# A minibinder against a Burkholderiales NIPSNAP protein

The binder covers a surface of the NIPSNAP protein where helices meet strands, with a nonpolar pocket, charged side chains and exposed backbone. It reaches this surface with its second and third helices and the loop between them. All structures and binding effects here come from prediction rather than measurement.

Target: MAIYELRTYSVVVGKMGEVTELYKSLGWPALAKHPQKLVGYFTGDIGAINEIIHLWKFDDDADRRSFWNGVFGDDQFMAFAKQLRPLLKHQENKLMLAAPWGPHP

Starting binder: DRAILAAFERRARSLLDQLDALSGSASPESRERVARSAHWLSDLFAGGKGASKAYSLLADDDDDDNEFGMAFRIRHSRQLVQNLERILADRRR

Predicted complex (target, then binder):
């Protein structure tokens, strides 16, 4: 059964511009090398505005663990992660299943 | 903070053991949820190494005691314990 992972990163006030440039220059180029499991990346607009929000879809828990082991084993990605870390103040991860109603990605 | 984290780890593992003892009557879906929960717990408590890499961008710091990584692990392990307690209560009905 497919599982979904929602990741919400709260960015230090005043650092959204720097985080945005870091994702564009280093983060996305590194992520794009890996299997395409991403549903979408989003940034906060109204409400909690200093956030990066991204949703992933995996075939099962083994697929999820394999994917992240691949990404976190990638030196290019880890170089990005090291630069990103001090710009974040909070991280929340949630595993989810598709609801048994309505459409889902 | 290490003592708090260790307490959540011990409680979660105790709950998983009790759930395993009751797994024979559980639905396949409920057993899969517990298996994912066990993997989640294992990853939270890998000391910021492979498992933390899989779940937390910041838990891969060479400084295992960094405040961000500790807060992340405490929060998620507390939530996991609450989830496991609910599942156990349901199985004991």
């Amino acid at each position: 059964m497919a599982i979904y992972e929602l990741r919400t990163y709260s960015v230090v006030v005043g650092k959204m511009g720097e985080v945005t440039e870091l994702y564009k220059s280093l983060g996305w180029p590194a992520l794009a090398k890996h299997p395409q499991k991403l549903v979408g990346y989003f940034t906060g607009d109204i409400g909690a505005i200093n956030e990066i929000i991204h949703l992933w879809k995996f075939d099962d828990d083994a697929d999820r663990r394999s994917f992240w082991n691949g990404v976190f084993g990638d030196d290019q990605f880890m170089a990005f992660a090291k630069q990103l870390r001090p710009l974040l103040k909070h991280q929340e991860n949630k595993l989810m299943l598709a609801a048994p109603w309505g459409p889902h990605p | 903070d290490r003592a708090i984290l260790a307490a959540f780890e011990r409680r979660a593992r105790s709950l998983l053991d009790q759930l395993d003892a009751l797994s024979g009557s559980a639905s396949p879906e409920s057993r899969e949820r517990v298996a994912r929960s066990a993997h989640w717990l294992s990853d939270l408590f890998a000391g910021g190494k492979g498992a933390s890499k899989a779940y937390s961008l910041l838990a891969d710091d060479d400084d295992d005691d960094n405040e961000f990584g500790m807060a992340f692990r405490i929060r998620h392990s507390r939530q996991l314990v609450q989830n496991l307690e609910r599942i156990l209560a349901d199985r004991r009905r």

Each variant is compared with the parent sequence, the best design so far. Changes are always in the binder, and target residues are marked as such.

## The second helix and the loop

Q: D43 forms a salt bridge with target R65, and K53 rests on target F72. Does D43E+K53E weaken binding?

A: Yes, the predicted loss is large, and no reliable pose emerges. Lengthening the acid or reversing the lysine's charge could be responsible.

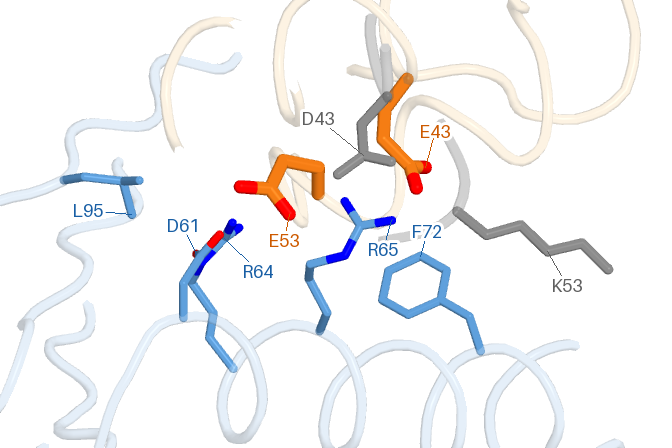
D43E+K53E on the parent's pose near target R65 and F72, with old side chains gray, new ones orange and target residues blue. These views use one predicted model apiece and draw its polar contacts as dashes; the discussion ignores those that don't recur across predictions.

Q: L57 sits among target Y9, F72, F77 and A81, while K53 touches target F72. Does K53R+L57I weaken the interaction?

A: No, the modelled interaction tightens, and both changes are kept. I57 also reaches target L84, R85 and L88, while R53 makes no lasting contact. Isoleucine may fit the pocket better, though neither change is tried alone.

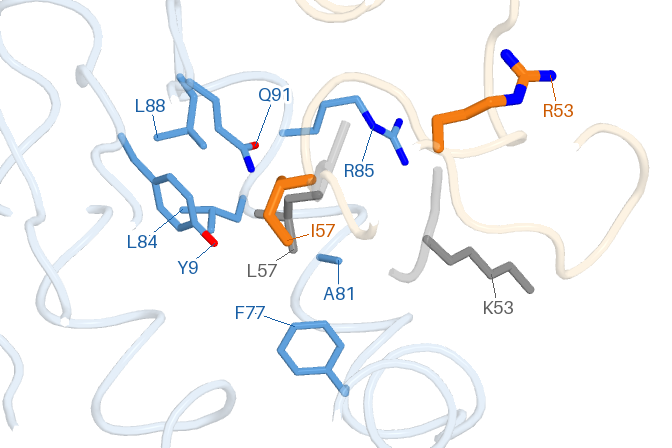
K53R+L57I with target Y9, F77, L84 and L88.

Q: Binder D61, in the loop, has no stable partner. Would you expect D61P to help engage the target?

A: Yes, it should help, and it joins the parent sequence. P61 only grazes target M78 and R85, but A59 gains a backbone hydrogen bond to target R85. Proline may stiffen the loop in a useful shape.

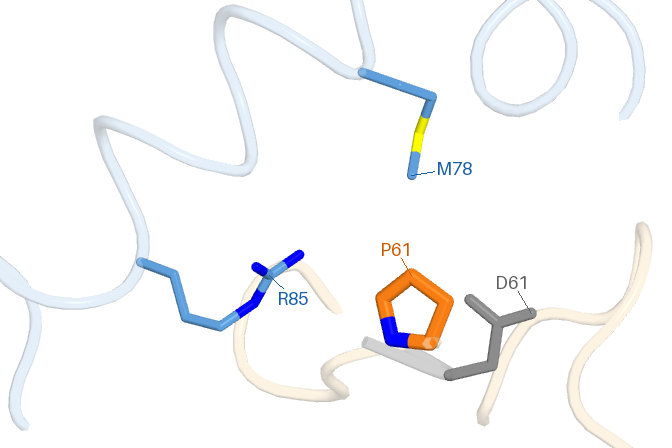
D61P beside target M78 and R85.

Q: Y55 lies against target W68, N69 and F72, and I57 fills the pocket. Where does Y55E+I57T land relative to the parent sequence?

A: Far below it in the prediction, without a dependable pose. Losing an aromatic ring and shrinking the pocket residue probably removes important nonpolar packing.

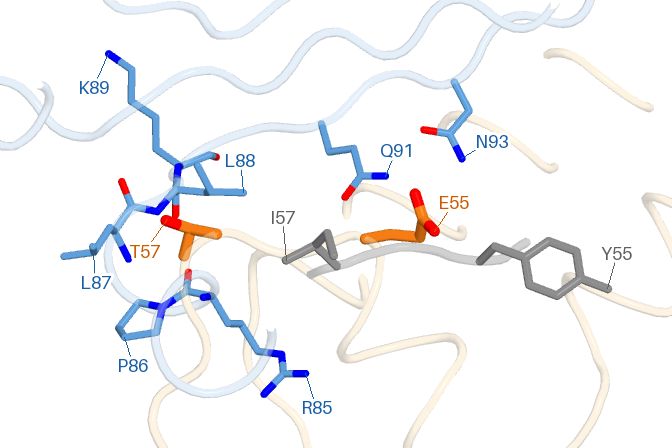
Y55E+I57T on the parent's pose near target R85, L88 and Q91.

## The second helix

Q: R36 packs against target I3 and D61. Is R36P likely to strengthen binding?

A: No, it is predicted to weaken it greatly, and the placement becomes uncertain. Proline lacks arginine's reach and a backbone NH, so it probably costs both contacts and helix stability.

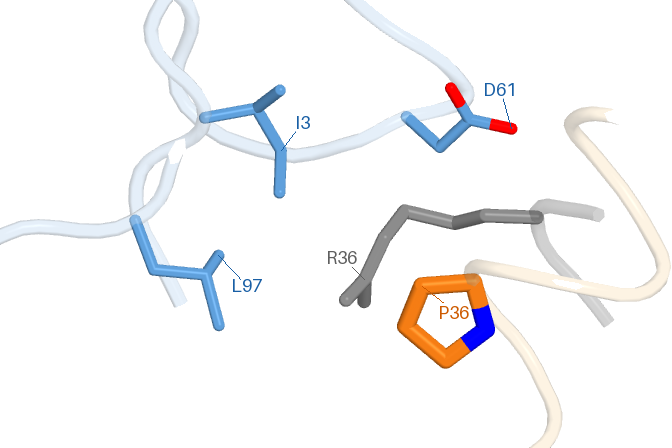
R36P on the parent's pose beside target I3, D61 and L97.

Q: H39 hydrogen-bonds to target D61 and touches target R65. Does H39Y weaken binding?

A: Yes, by prediction it does. Y39 still touches target D61 but loses the hydrogen bond and the contact with target R65. Its hydroxyl may extend too far to replace histidine's donor.

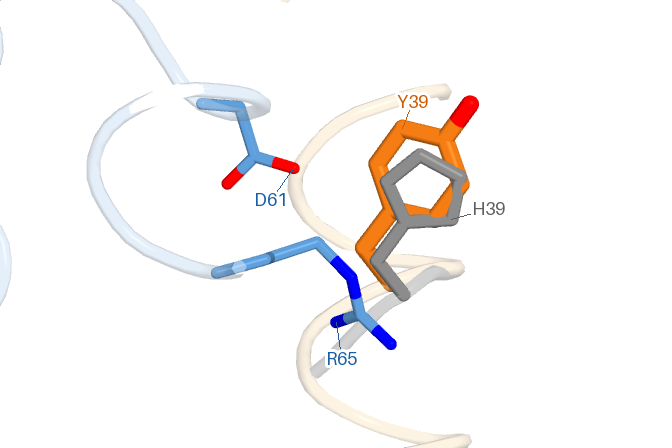
H39Y with target D61 and R65.

## The loop and its neighbours

Q: A54 makes a backbone hydrogen bond to target N93, and L58 covers target L88, H90 and Q91. Does A54M+L58D weaken the interaction?

A: Yes, the computed interaction is weaker. M54 keeps its bond, but D58 only brushes target R85 and Q91. A short, charged side chain seems a poor replacement for leucine's packing.

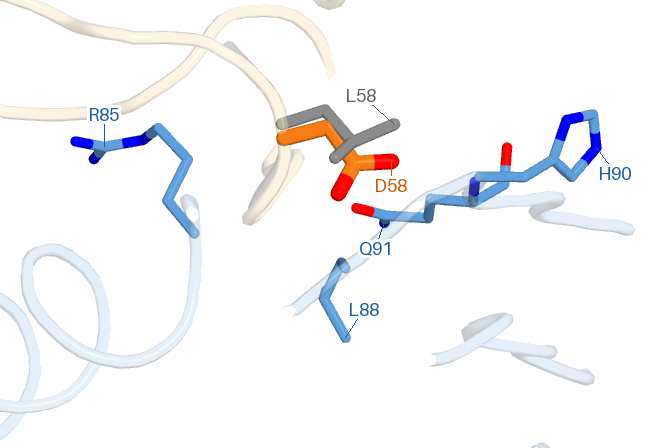
L58D with target R85, L88, H90 and Q91.

Q: Y55 hydrogen-bonds to target N69 beside target W68, and I57 occupies the pocket. Would you expect Y55Q+I57E to help engagement?

A: No, it should hinder it severely, and the model settles on no convincing pose. Glutamine lacks the ring, and burying glutamate among nonpolar residues is probably costly.

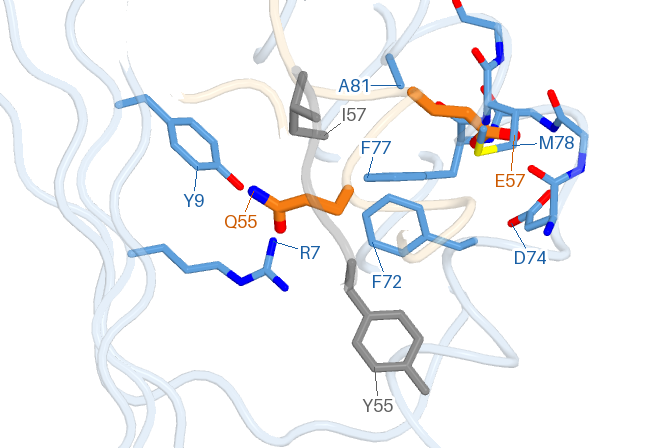
Y55Q+I57E on the parent's pose near target Y9, F72 and F77.

Q: D60 forms a salt bridge with target R85, while R75, in the third helix, touches target H90 and bonds to the backbone of target Q91. Where does D60W+R75Q land?

A: Far below the parent sequence in the prediction, with no trustworthy pose. Tryptophan cannot form the salt bridge and glutamine has less reach than arginine, so either could matter.

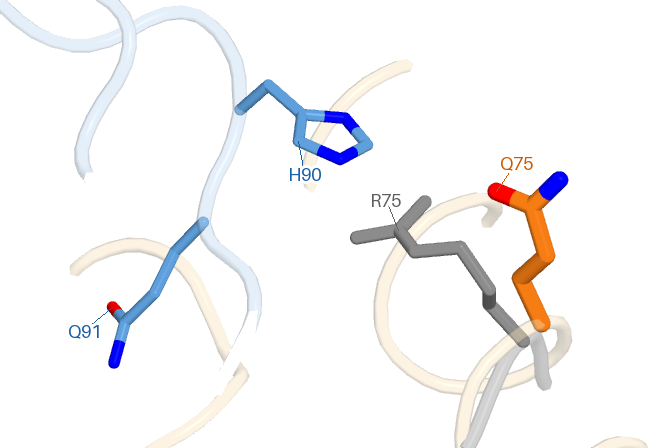
R75Q on the parent's pose beside target H90 and Q91.

Q: L58 packs on target L88, H90 and Q91, and A59 bonds through its backbone to target R85. Is L58H+A59Q likely to strengthen binding?

A: No, the prediction is weaker binding. H58 retains only target L88, and Q59 loses the bond. These losses apparently outweigh new contacts from R75 and Q79 to target E92.

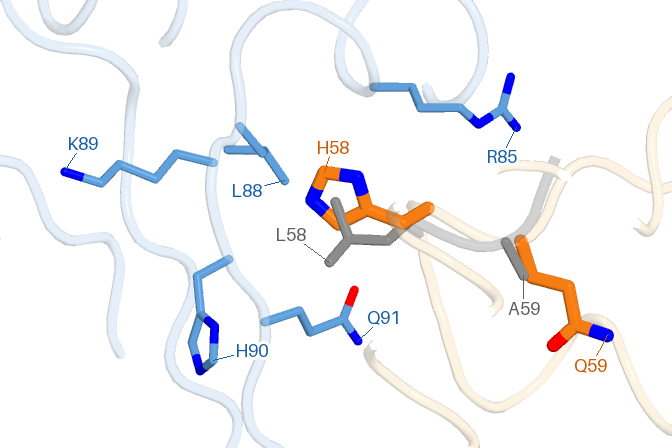
L58H+A59Q with target R85, L88, H90 and Q91.

Q: D60 pairs with target R85. Does D60H alone weaken binding?

A: Yes, the predicted drop is large, and the pose is unresolved. Histidine lacks the negative charge, suggesting that the salt bridge secures the loop. Losing it could also explain the D60W+R75Q result.

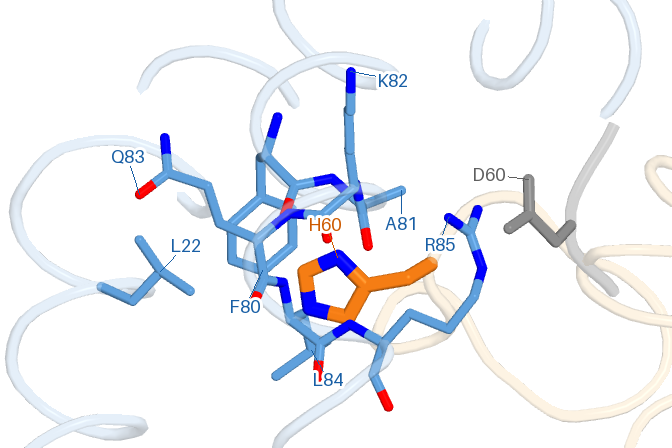
D60H on the parent's pose near target A81, L84 and R85.

Q: Y55 rests on target W68 and F72, and I57 reaches from target Y9 to L88. Does Y55R+I57F weaken the interaction?

A: Yes, drastically in the model, which finds no secure pose. Arginine brings positive charge near target R7 and R64, and phenylalanine may fit the pocket poorly.

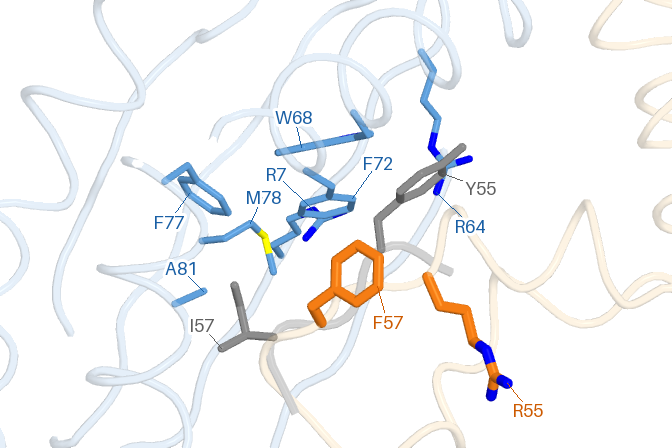
Y55R+I57F with target R7, R64, W68 and F72.

Q: I57 fills the pocket, and both it and A59 make backbone bonds to target R85. Would you expect I57F+A59N to help engagement?

A: No, it should hinder it. F57 stays in the pocket but loses target F77 and L88, N59 has no steady partner, and Y55 loses its hydrogen bonds. The bulky ring may displace the loop. Since F57 can still dock, Y55R probably contributed to the previous, larger loss.

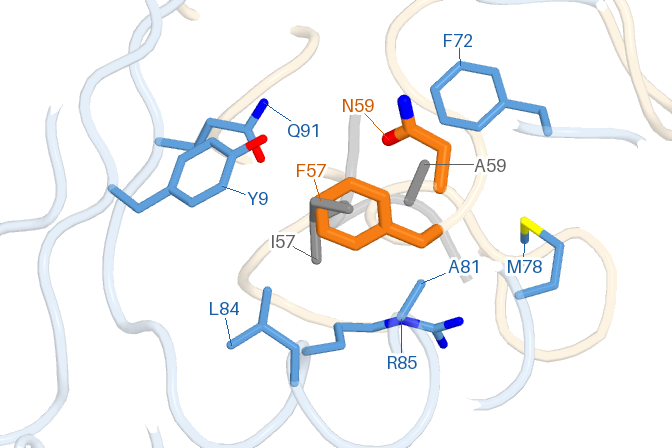
I57F+A59N with target Y9, F72, L84 and R85.

## The helices flanking the loop

Q: S42, in the second helix, has no regular partner, and A54 bonds to target N93. Where does S42E+A54S land?

A: Above the parent sequence in the prediction, so both changes carry forward. E42 forms a salt bridge with target R65, while S54 only skims target N93. The added charge pair is the likelier cause, though it is not isolated.

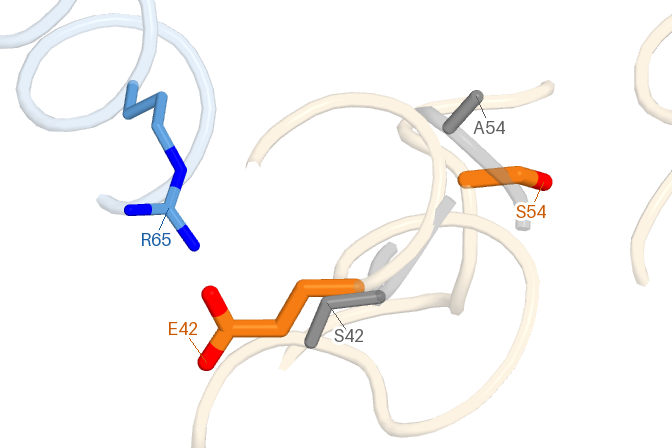
S42E+A54S with target R65.

Q: L58 lies on target L88, H90 and Q91, and F68, in the third helix, touches target K89. Is L58F+F68K likely to strengthen binding?

A: No, it is predicted to be about neutral, and the parent sequence stays. F58 keeps leucine's packing partners, and K68 bonds to the backbone of target R85 and L88. I57 loses some packing, perhaps cancelling the gain.

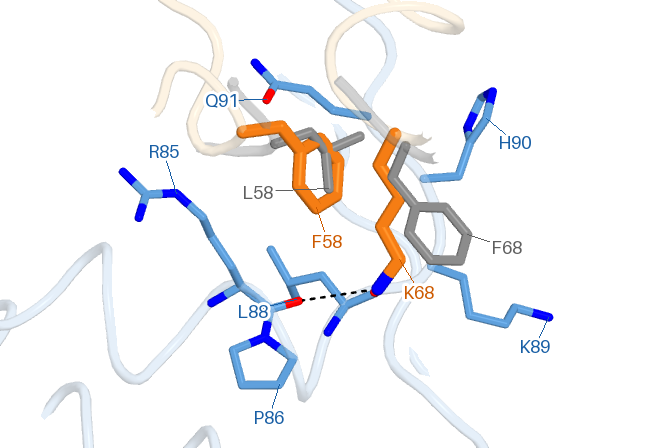
L58F+F68K with target R85, L88, K89 and H90.

Q: L58 packs around target H90, while G69, in the third helix, has no consistent target contact. Does L58F+G69W weaken binding?

A: Yes, the predicted loss is large. F58 still packs well and W69 finds no partner, but I57 loses target F72 and F77, and D43 loses its salt bridge to target R64. Since L58F was tolerated alongside F68K, tryptophan is the likelier cause, perhaps by crowding the binder's own fold.

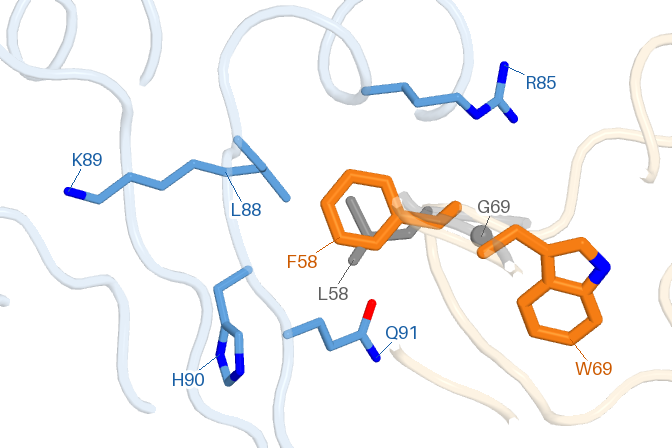
L58F+G69W with target R85, L88, H90 and Q91.

## The whole interface

The best design carries S42E+K53R+A54S+L57I+D61P. It is predicted to bind far better than the start, with a confidently modelled interface.

Final binder: DRAILAAFERRARSLLDQLDALSGSASPESRERVARSAHWLEDLFAGGKGASRSYSILADPDDDDNEFGMAFRIRHSRQLVQNLERILADRRR

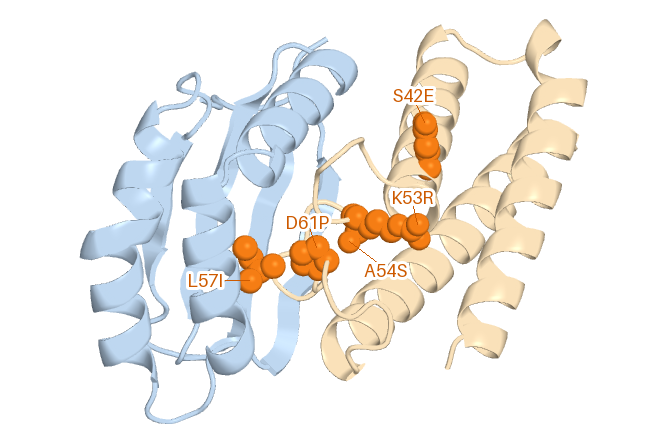
The final complex, with the target pale blue, the binder pale orange and side chains that differ from the start as orange spheres.

The predictions favor a nonpolar loop centre: isoleucine at binder position 57 in the target's pocket, tyrosine at 55 against target W68 and F72, and leucine, or possibly phenylalanine, at 58. Around it they favor acids facing the target's arginines, with D60 at target R85, and E42 and D43 at target R65. Proline at 61 appears to support the loop. R36 and H39 hold the region around target D61, while binder F72, R75, H76 and Q79 line the target strand from H90 to N93.

The predictions disfavor proline at 36, tyrosine at 39 and losing the acid at 60. On the evidence of paired changes, they also argue against replacing Y55, polar residues at 57 or 58, an aromatic ring at 57, and bulk at 59 or 69.